Client: The target is a PqqD family protein from Pseudomonadota: MSFDRIRRAFADGRLTANPLDDGSGVVLDTAGERLLTMNATGMALVQAIEAGTTDEAALTEVLTSRFEVDQERALADLRQFVERLVEALN

The starting antibody Fv, numbered sequentially along each of its heavy (HC) and light (LC) chains, is: VH: EVQLQQSGPELVKPGASVKISCKASGYTFTDYIMNWVKQSHGKSLEWIGDIDTGTGETSYNQKFKARATLTVDKSSSTAYMELRSLTSEDSAVYYCVKLVTMPKFGFQEYVWGTGTTVTVSS VL: DIVMTQSPASLAVSLGQRATISCRASKSLSDRDRSFLHWYQQKPGQPPKLLIYLISKLLSGVPVRFSGSGSGTDFTLNIHPVEEEDVATYYCQHPEPLRLTFGSGTKLEIK

Backbone model:
């Protein structure tokens, strides 16, 4: 699953989260020697995945609990975000 | 791995045109904006323009608008930049640069092409 | 748009001495506690490569003789001691969601 691929990338040290005080930050890709810039929403998702939340419903709740967005839109946004992040890891 | 392989060096005469290719691999080509930048010898980077590789929609720096044309070939995952009416001031290294953005998440990633040297000599 | 201005445009430094490169943003980059300000190194014939991220954090494999500092609109890259392999052009960069924002560049040469 794509969520598990991201979690393993953090666990293996391929990805490193660098949060800032406002919740935004960067994810360092050590193998690609590059940065993935994120706002607070993006950081919240990757930090949840890093902590072991790889269930789609639970991750969708991260979005709906932090933002005024309905579940259908949040699910679509989550899937798009994960797809782009996995592509960055290729 | 994500790669942007550019065509080889070009030696051309003033007044001619050049068309540089940038072949993408390792990602879904049509999902991302492709940028083109120019670097004259030892000078700062200049943005030429960008193209939405899915729709073909383009934006250009006013300085290059009359002479540059950005296109894509979706079937070969290749972006092209054509620069016309070349002068010695166009001698430079040209790069394609993939830009990934998802504004809702602030997501941003930049991947650089290998570079194409263009030399304009009389 | 944010304009990144570097000084000097070129710099010649003796081996073993300190090189200091300044970057100024046209607007404050620290609306918060931290700024998205990165430094890239570009050697002749190569694309720019990430050197320092988030003002002062060194990319893995970058020697500790490189350091970054600054806040607000003013940022600095220091190289001490300068070595022959450091001959390159250095760019500061602030990522924008909709466009590339690189500084004007500083070419480092050995005297």
């Amino acid at each position: 699953m794509s969520f598990d691929r991201i979690r393993r990338a953090f666990a293996d040290g391929r990805l490193t989260a660098n949060p800032l005080d406002d919740g935004s930050g960067v994810v360092l890709d050590t193998a690609g020697e590059r940065l993935l810039t994120m706002n607070a929403t993006g950081m919240a998702l990757v930090q949840a995945i890093e902590a072991g939340t790889t269930d789609e419903a639970a991750l969708t709740e991260v979005l709906t609990s932090r933002f005024e967005v309905d579940q259908e839109r949040a699910l679509a946004d989550l899937r798009q975000f994960v797809e782009r992040l996995v592509e960055a890891l290729n | 791995e994500v790669q942007l392989q550019q065509s080889g060096p070009e030696l051309v005469k003033p007044g001619a045109s050049v068309k540089i290719s940038c072949k993408a691999s390792g990602y879904t080509f049509t999902d991302y904006i492709m940028n083109w930048v120019k670097q004259s010898h030892g000078k700062s980077l200049e943005w030429i323009g960008d193209i939405d590789t899915g729709t073909g929609e383009t934006s250009y720096n006013q300085k290059f608008k009359a002479r540059a044309t950005l296109t894509v070939d979706k079937s070969s995952s290749t972006a092209y930049m054509e620069l016309r009416s070349l002068t010695s001031e166009d001698s430079a290294v040209y790069y394609c640069v993939k830009l990934v953005t998802m504004p809702k998440f602030g997501f941003q990633e930049y991947v650089w092409g290998t570079g194409t040297t263009v030399t304009v000599s009389s | 748009d944010i304009v990144m201005t570097q000084s000097p445009a070129s710099l010649a430094v003796s081996l073993g001495q300190r090189a200091t490169i300044s970057c100024r943003a046209s607007k404050s980059l620290s609306d918060r506690d931290r700024s998205f300000l990165h430094w890239y190194q570009q050697k002749p014939g190569q694309p720019p490569k990430l050197l320092i991220y988030l003002i002062s954090k060194l990319l893995s494999g970058v020697p500790v003789r490189f350091s970054g500092s600054g806040s607000g609109t003013d940022f600095t890259l220091n190289i001490h001691p300068v070595e022959e392999e450091d001959v390159a052009t250095y760019y500061c960069q602030h990522p924008e969601p909709l466009r590339l924002t690189f500084g004007s560049g500083t070419k480092l040469e050995i005297k």

Consultant: Every structure and effect discussed here comes from computational prediction of the interface, not from measurement.

Client: Is the HC P103V and F105N mutant expected to keep, gain or lose binding?

Consultant: It is likely to lose a great deal. HC F105, in CDR-H3, rests against target T41, G42, L45, D77 and F81, and its backbone hydrogen-bonds to that of target N39, which HC P103 only grazes. The mutant cannot be placed reliably. A small polar asparagine probably cannot replace the ring, though removing proline may also loosen the loop.

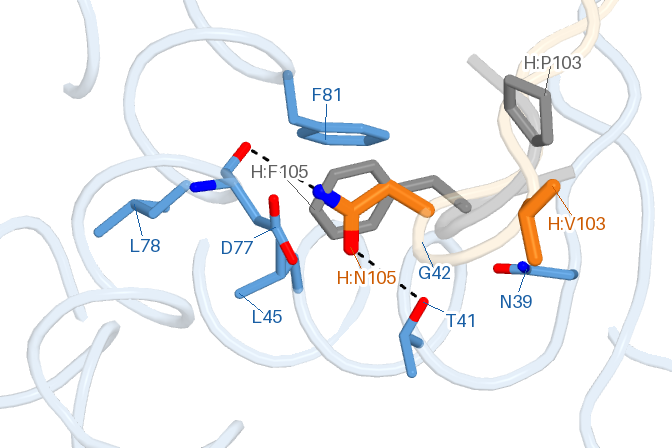
HC F105N and P103V near target N39, L45 and F81, with old side chains gray, new ones orange and target residues blue. Only one of the repeated predictions is pictured each time, with dashes for its possible hydrogen bonds; the text counts only contacts that most of the models share.

Client: If the binder carried LC Y53W and L59T, would it bind more strongly?

Consultant: No, predicted binding weakens sharply. LC Y53, a framework residue, covers target V26, L28 and L35, while LC L59 in CDR-L2 meets target L28 and E33. No dependable binding mode emerges afterward. Tryptophan may crowd this hydrophobic strand surface, or threonine may cover it poorly.

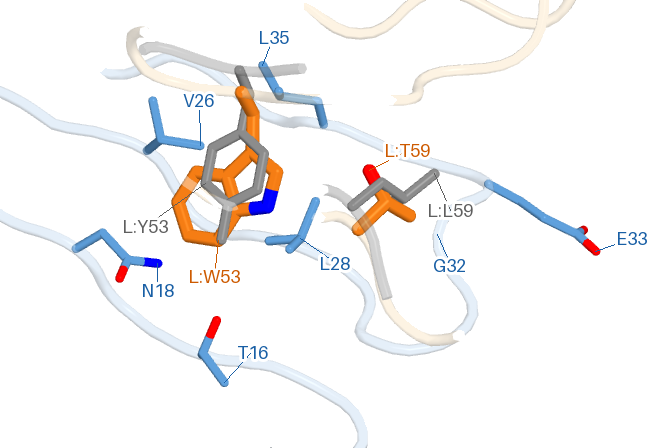
LC Y53W and L59T beside target V26, L28, E33 and L35.

Client: What is the expected outcome of HC D31N, K104R and E109D with LC F36L?

Consultant: Probably improved binding, so this mutant replaces the starting design as the reference. HC N31 gives up a salt bridge to target R84 but removes a negative charge near target E83 and E87, plausibly easing repulsion. HC R104 and D109 preserve the salt bridges to target D77 and R34, respectively. LC L36 keeps target L20 but loses G25, V26 and T37. No single mutation can take the credit.

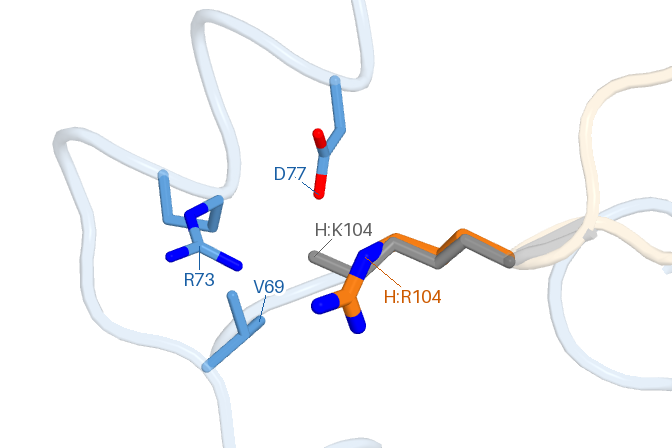
HC K104R with target V69, R73 and D77.

Client: Should LC L36F with L59I keep, gain or lose binding?

Consultant: It is likely to keep it, and the reference stays. LC F36 recovers the contacts with target G25, V26 and T37, and LC I59 meets target L28 and E33 as leucine does. The ring's wider reach seems to add little, unless the mutations offset each other.

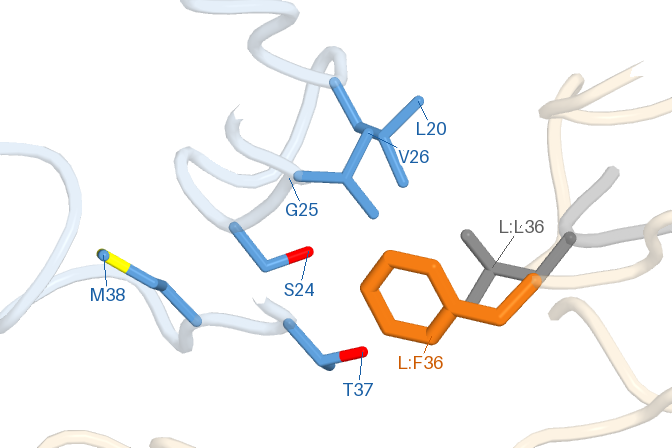
LC L36F with target L20, G25, V26 and T37.

Client: Would LC Y53L and L54F strengthen binding?

Consultant: No, it is predicted to become far weaker. In the reference, LC Y53 lies on target L28 and L35, and LC L54 on target N18 and V26. The mutant has no trustworthy placement. Both replacements are hydrophobic, which suggests that this patch also demands a particular shape.

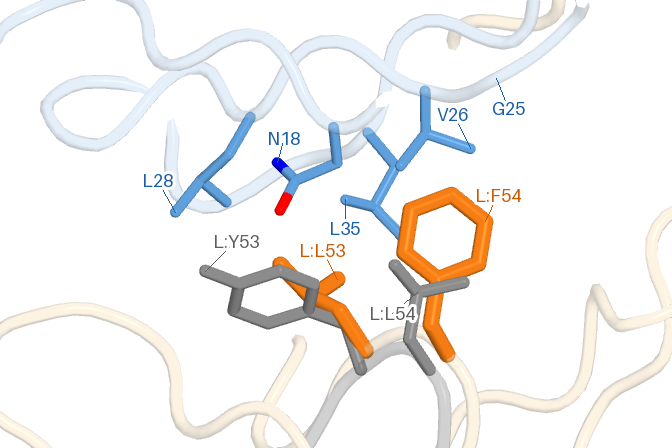
LC L54F and Y53L, overlaid on the earlier design's pose, near target N18, V26, L28 and L35.

Client: What should I expect from HC N31Y with LC L54M?

Consultant: Probably diminished binding. HC N31 brushes target R84, and the much larger tyrosine still only skims target E83, R84 and E87. LC M54 retains target N18 and V26 and adds L20. These contacts do not explain the loss, though a flexible methionine may cost more to hold in place.

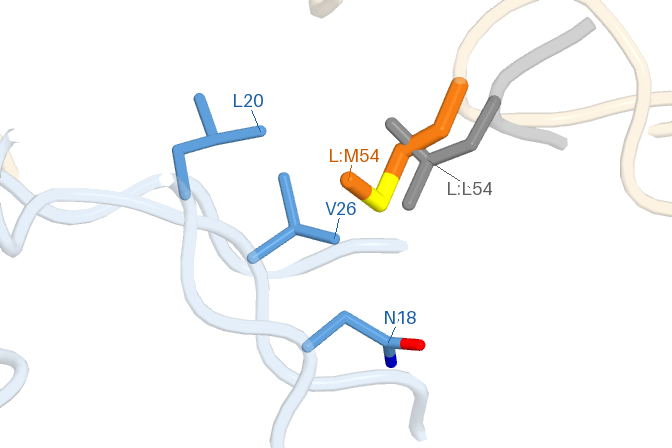
LC L54M with target N18, L20 and V26.

Client: Does HC R104K with LC L36Y keep, gain or lose binding?

Consultant: It is likely to lose binding. HC K104 keeps the salt bridge to target D77 but no longer nestles against that residue. LC Y36 reaches beyond target L20 to G25 and V26, hydrogen-bonding to target S24 and the G25 and M38 backbones. The HC G106 and Q108 backbones also gain bonds to target T37. Perhaps these bonds fail to repay the displacement of water, or arginine's closer fit matters more.

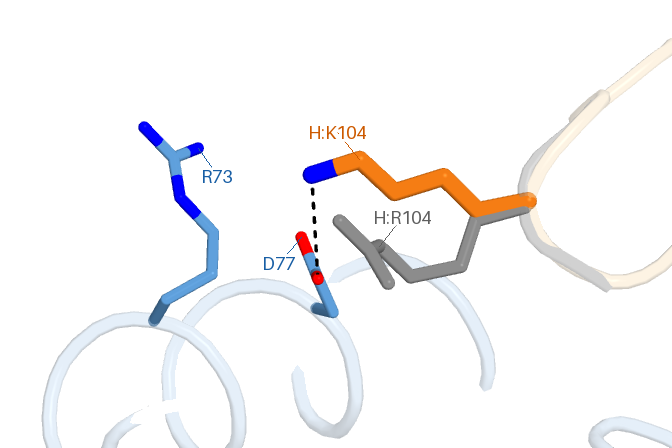
HC R104K with target R73 and D77.

Client: With HC Y32W and LC L59M, would binding get stronger?

Consultant: No, computed binding stays about the same, and neither mutation is retained. HC Y32 lies against target R84 and E87 and hydrogen-bonds to E87, whereas tryptophan makes no lasting contact. LC M59 preserves the contacts with target L28 and E33. The tyrosine's interactions may therefore be dispensable, unless methionine compensates.

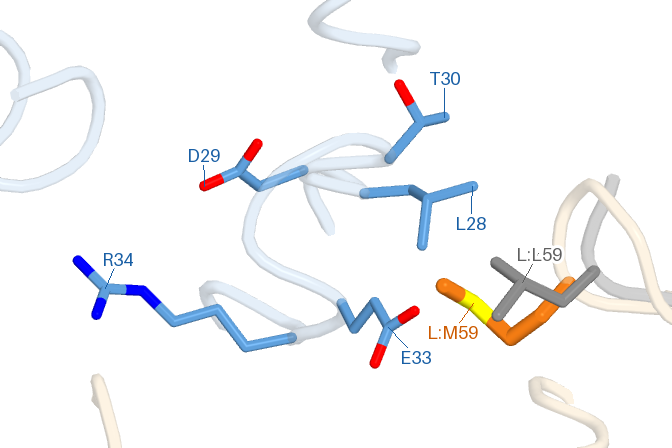
LC L59M with target L28 and E33.

Client: What is the expected effect of HC M102L and F107Y?

Consultant: Probably improved binding, making this the new reference. HC L102 sits against target Q80, F81 and R84, just as methionine does. HC Y107 keeps target L36 and M38 but loses F81 here. The contacts offer no clear cause. Leucine might fit the helix with less flexibility, or tyrosine's hydroxyl might suit a partly exposed site.

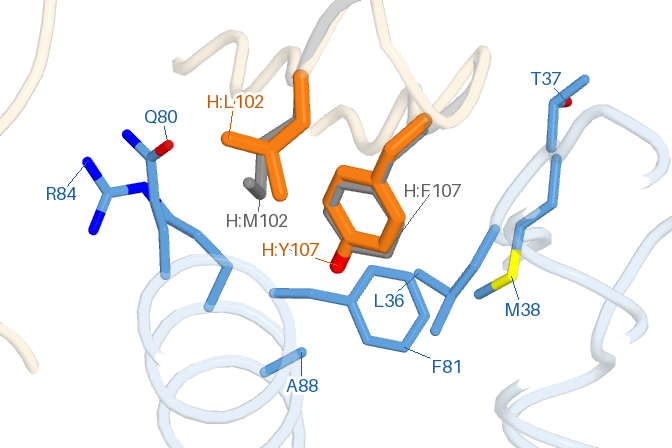
HC F107Y and M102L with target L36, M38, Q80, F81 and R84.

Client: Is LC S35N with P95V expected to keep, gain or lose binding?

Consultant: It is likely to lose binding. Serine and asparagine at LC 35 both touch target L20, while valine loses the faint contact of LC P95 with target T37. So little changes directly that an effect on loop shape is plausible, since proline restrains the CDR-L3 backbone.

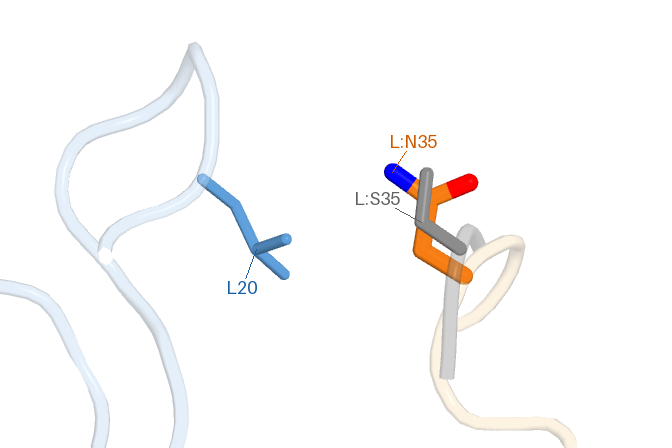
LC S35N beside target L20.

Client: If the binder carried HC L99S and LC R32S, would it hold more tightly?

Consultant: Yes, predicted binding strengthens, and both join the reference. HC 99 has no persistent target contact with either side chain, and LC S32 drops arginine's slight touch on target D22. Elsewhere, the HC G26 backbone gains a hydrogen bond to target N90, and HC T28 bonds to target E87 through backbone and side chain. The binder may settle differently, bringing CDR-H1 closer.

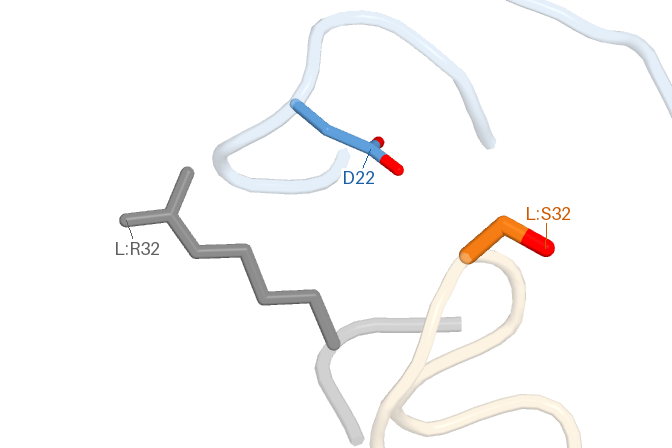
LC R32S near target D22, with the old binder overlaid on the new pose.

Client: What outcome is expected for HC Y32K?

Consultant: Probably diminished binding. Lysine trades tyrosine's packing and hydrogen bond for a salt bridge to target E87, but brings positive charge near target R84. The HC N31 backbone gains a bond to R84, while HC G26, Y27 and F105 lose contact with target N90, E87 and L63, respectively. Since tryptophan appears tolerated here, the added charge or missing ring may matter more than the lost hydrogen bond.

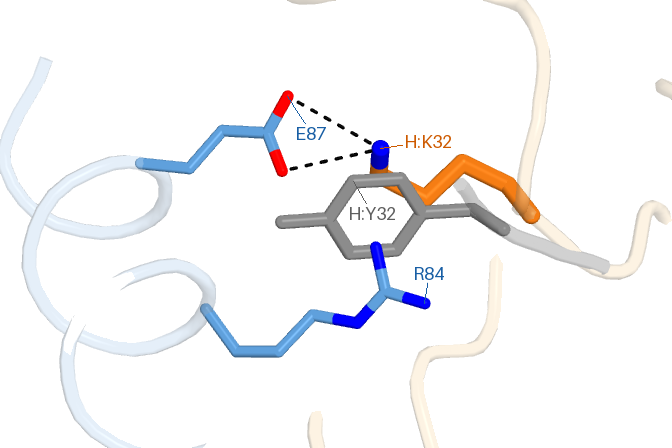
HC Y32K with target R84 and E87.

Client: Would HC V100P with LC P95Y keep, gain or lose binding?

Consultant: It is likely to lose heavily. In the reference, HC V100 leans on target R84 and LC P95 grazes target T37. The mutant's position is too uncertain to assign contacts. Adding proline to one loop while removing it from another could distort either.

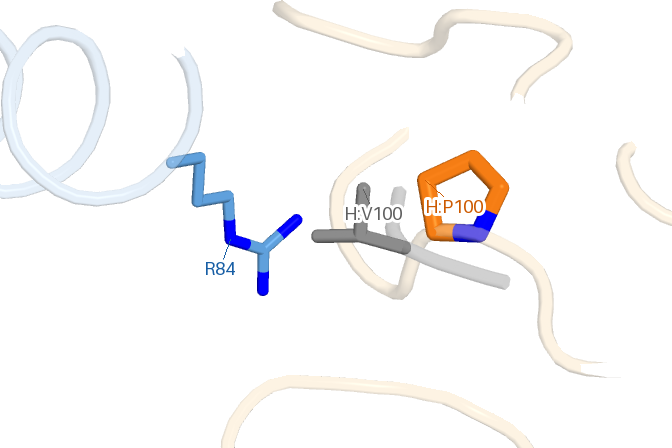
HC V100P beside target R84.

Client: Would binding get stronger with LC S32N and R34Y?

Consultant: No, modelled binding is about level, so the reference stands. LC N32 reaches target D21, where serine has no stable contact, and LC Y34 skims target L20 much as arginine does. This part of CDR-L1 appears peripheral.

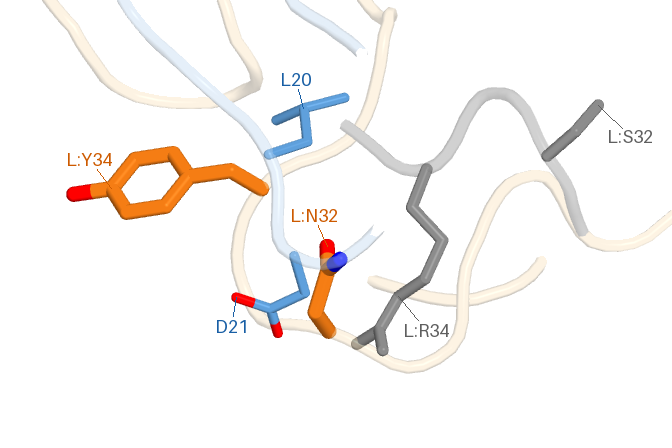
LC R34Y and S32N near target L20 and D21, with the old binder overlaid on the new pose.

Client: What is the expected result of HC G26M, T28G and F105R with LC Y53I?

Consultant: Probably greatly diminished binding, with no reliable bound arrangement. In the reference, HC G26 and T28 hydrogen-bond to target N90 and E87, HC F105 fills the site around target L45, L63 and F81, and LC Y53 covers target L28 and L35. Burying arginine in that largely hydrophobic site is a plausible penalty, but any of these mutations could contribute.

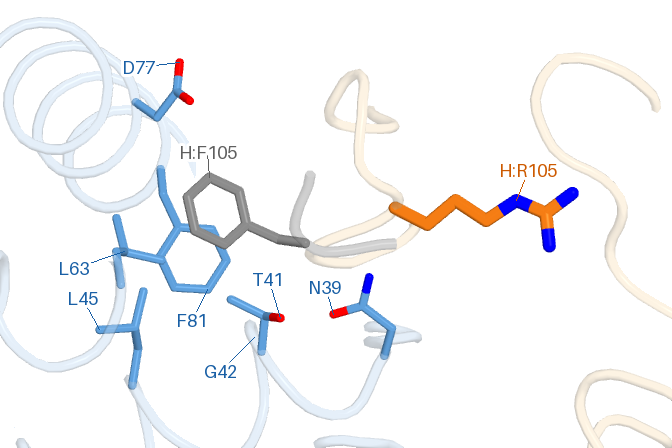
HC F105R, overlaid on the earlier design's pose, among target L45, L63, D77 and F81.

Client: Is HC T101Y expected to keep, gain or lose binding?

Consultant: It is likely to gain binding, and it becomes the reference. Neither threonine nor tyrosine consistently touches the target, so direct contacts cannot explain the gain. The ring may support CDR-H3 in a shape that suits its neighbors.

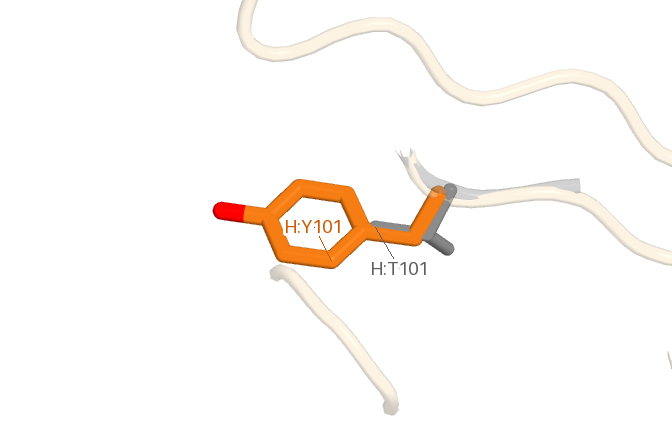
HC T101Y, with no target residue close enough to be drawn.

Client: If the binder carried HC G26N and Y107M, would binding strengthen?

Consultant: No, it is predicted to weaken. HC N26 keeps the backbone bond to target N90. In this reference, HC Y107 spans target L36, M38, F81, R84 and L85, while methionine loses L36 and L85. A broad ring probably bridges strand and helix better, although replacing glycine could also strain CDR-H1.

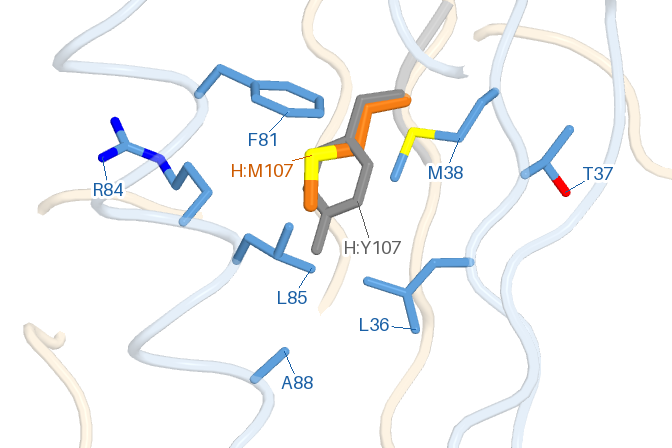
HC Y107M with target L36, M38, F81, R84 and L85.

Client: Which design comes out best overall?

Consultant: It carries HC D31N, L99S, T101Y, M102L, K104R, F107Y and E109D with LC R32S and F36L. Its interface is confidently modelled, and its predicted binding is far better than the starting design's.

Its sequence is: VH: EVQLQQSGPELVKPGASVKISCKASGYTFTNYIMNWVKQSHGKSLEWIGDIDTGTGETSYNQKFKARATLTVDKSSSTAYMELRSLTSEDSAVYYCVKSVYLPRFGYQDYVWGTGTTVTVSS VL: DIVMTQSPASLAVSLGQRATISCRASKSLSDSDRSLLHWYQQKPGQPPKLLIYLISKLLSGVPVRFSGSGSGTDFTLNIHPVEEEDVATYYCQHPEPLRLTFGSGTKLEIK

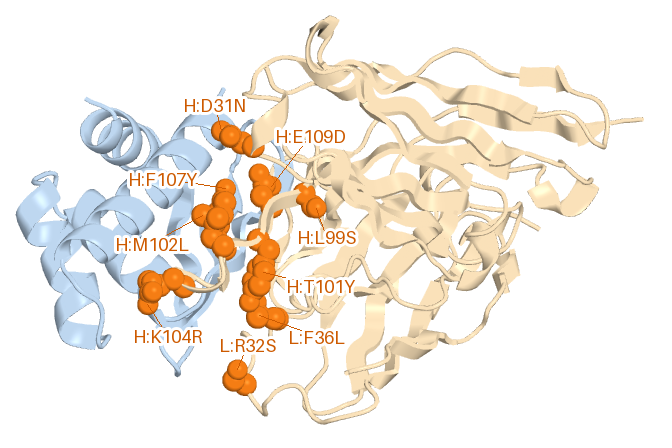
The whole final complex, with the target pale blue, the binder pale orange and side chains that differ from the start as orange spheres.

Client: What does this target want from a binder?

Consultant: The predictions favor a hydrophobic CDR-H3 core: HC F105 among target L45, L63 and F81, HC L102 against the helix at target Q80 to R84, and an aromatic HC Y107 reaching from target L36 to L85. Backbone bonds to target T37 and N39 align the loop, flanked by a positive HC R104 at target D77 and a negative HC D109 at target R34.

They also favor LC Y53 and L54 over target V26, L28 and L35, while LC L59 appears to accept similar hydrophobic side chains. Near the mixed charges of target R84 and E87, neutral residues fare well: HC T28, N31 and an aromatic at 32. HC Y101 seems to help indirectly.

The predictions argue against lysine at HC 32. They also caution against polar or charged replacements for HC F105, replacing LC Y53, and adding or removing loop prolines, although that evidence comes from combined mutations. Extra contacts or hydrogen bonds alone do not ensure better predicted binding.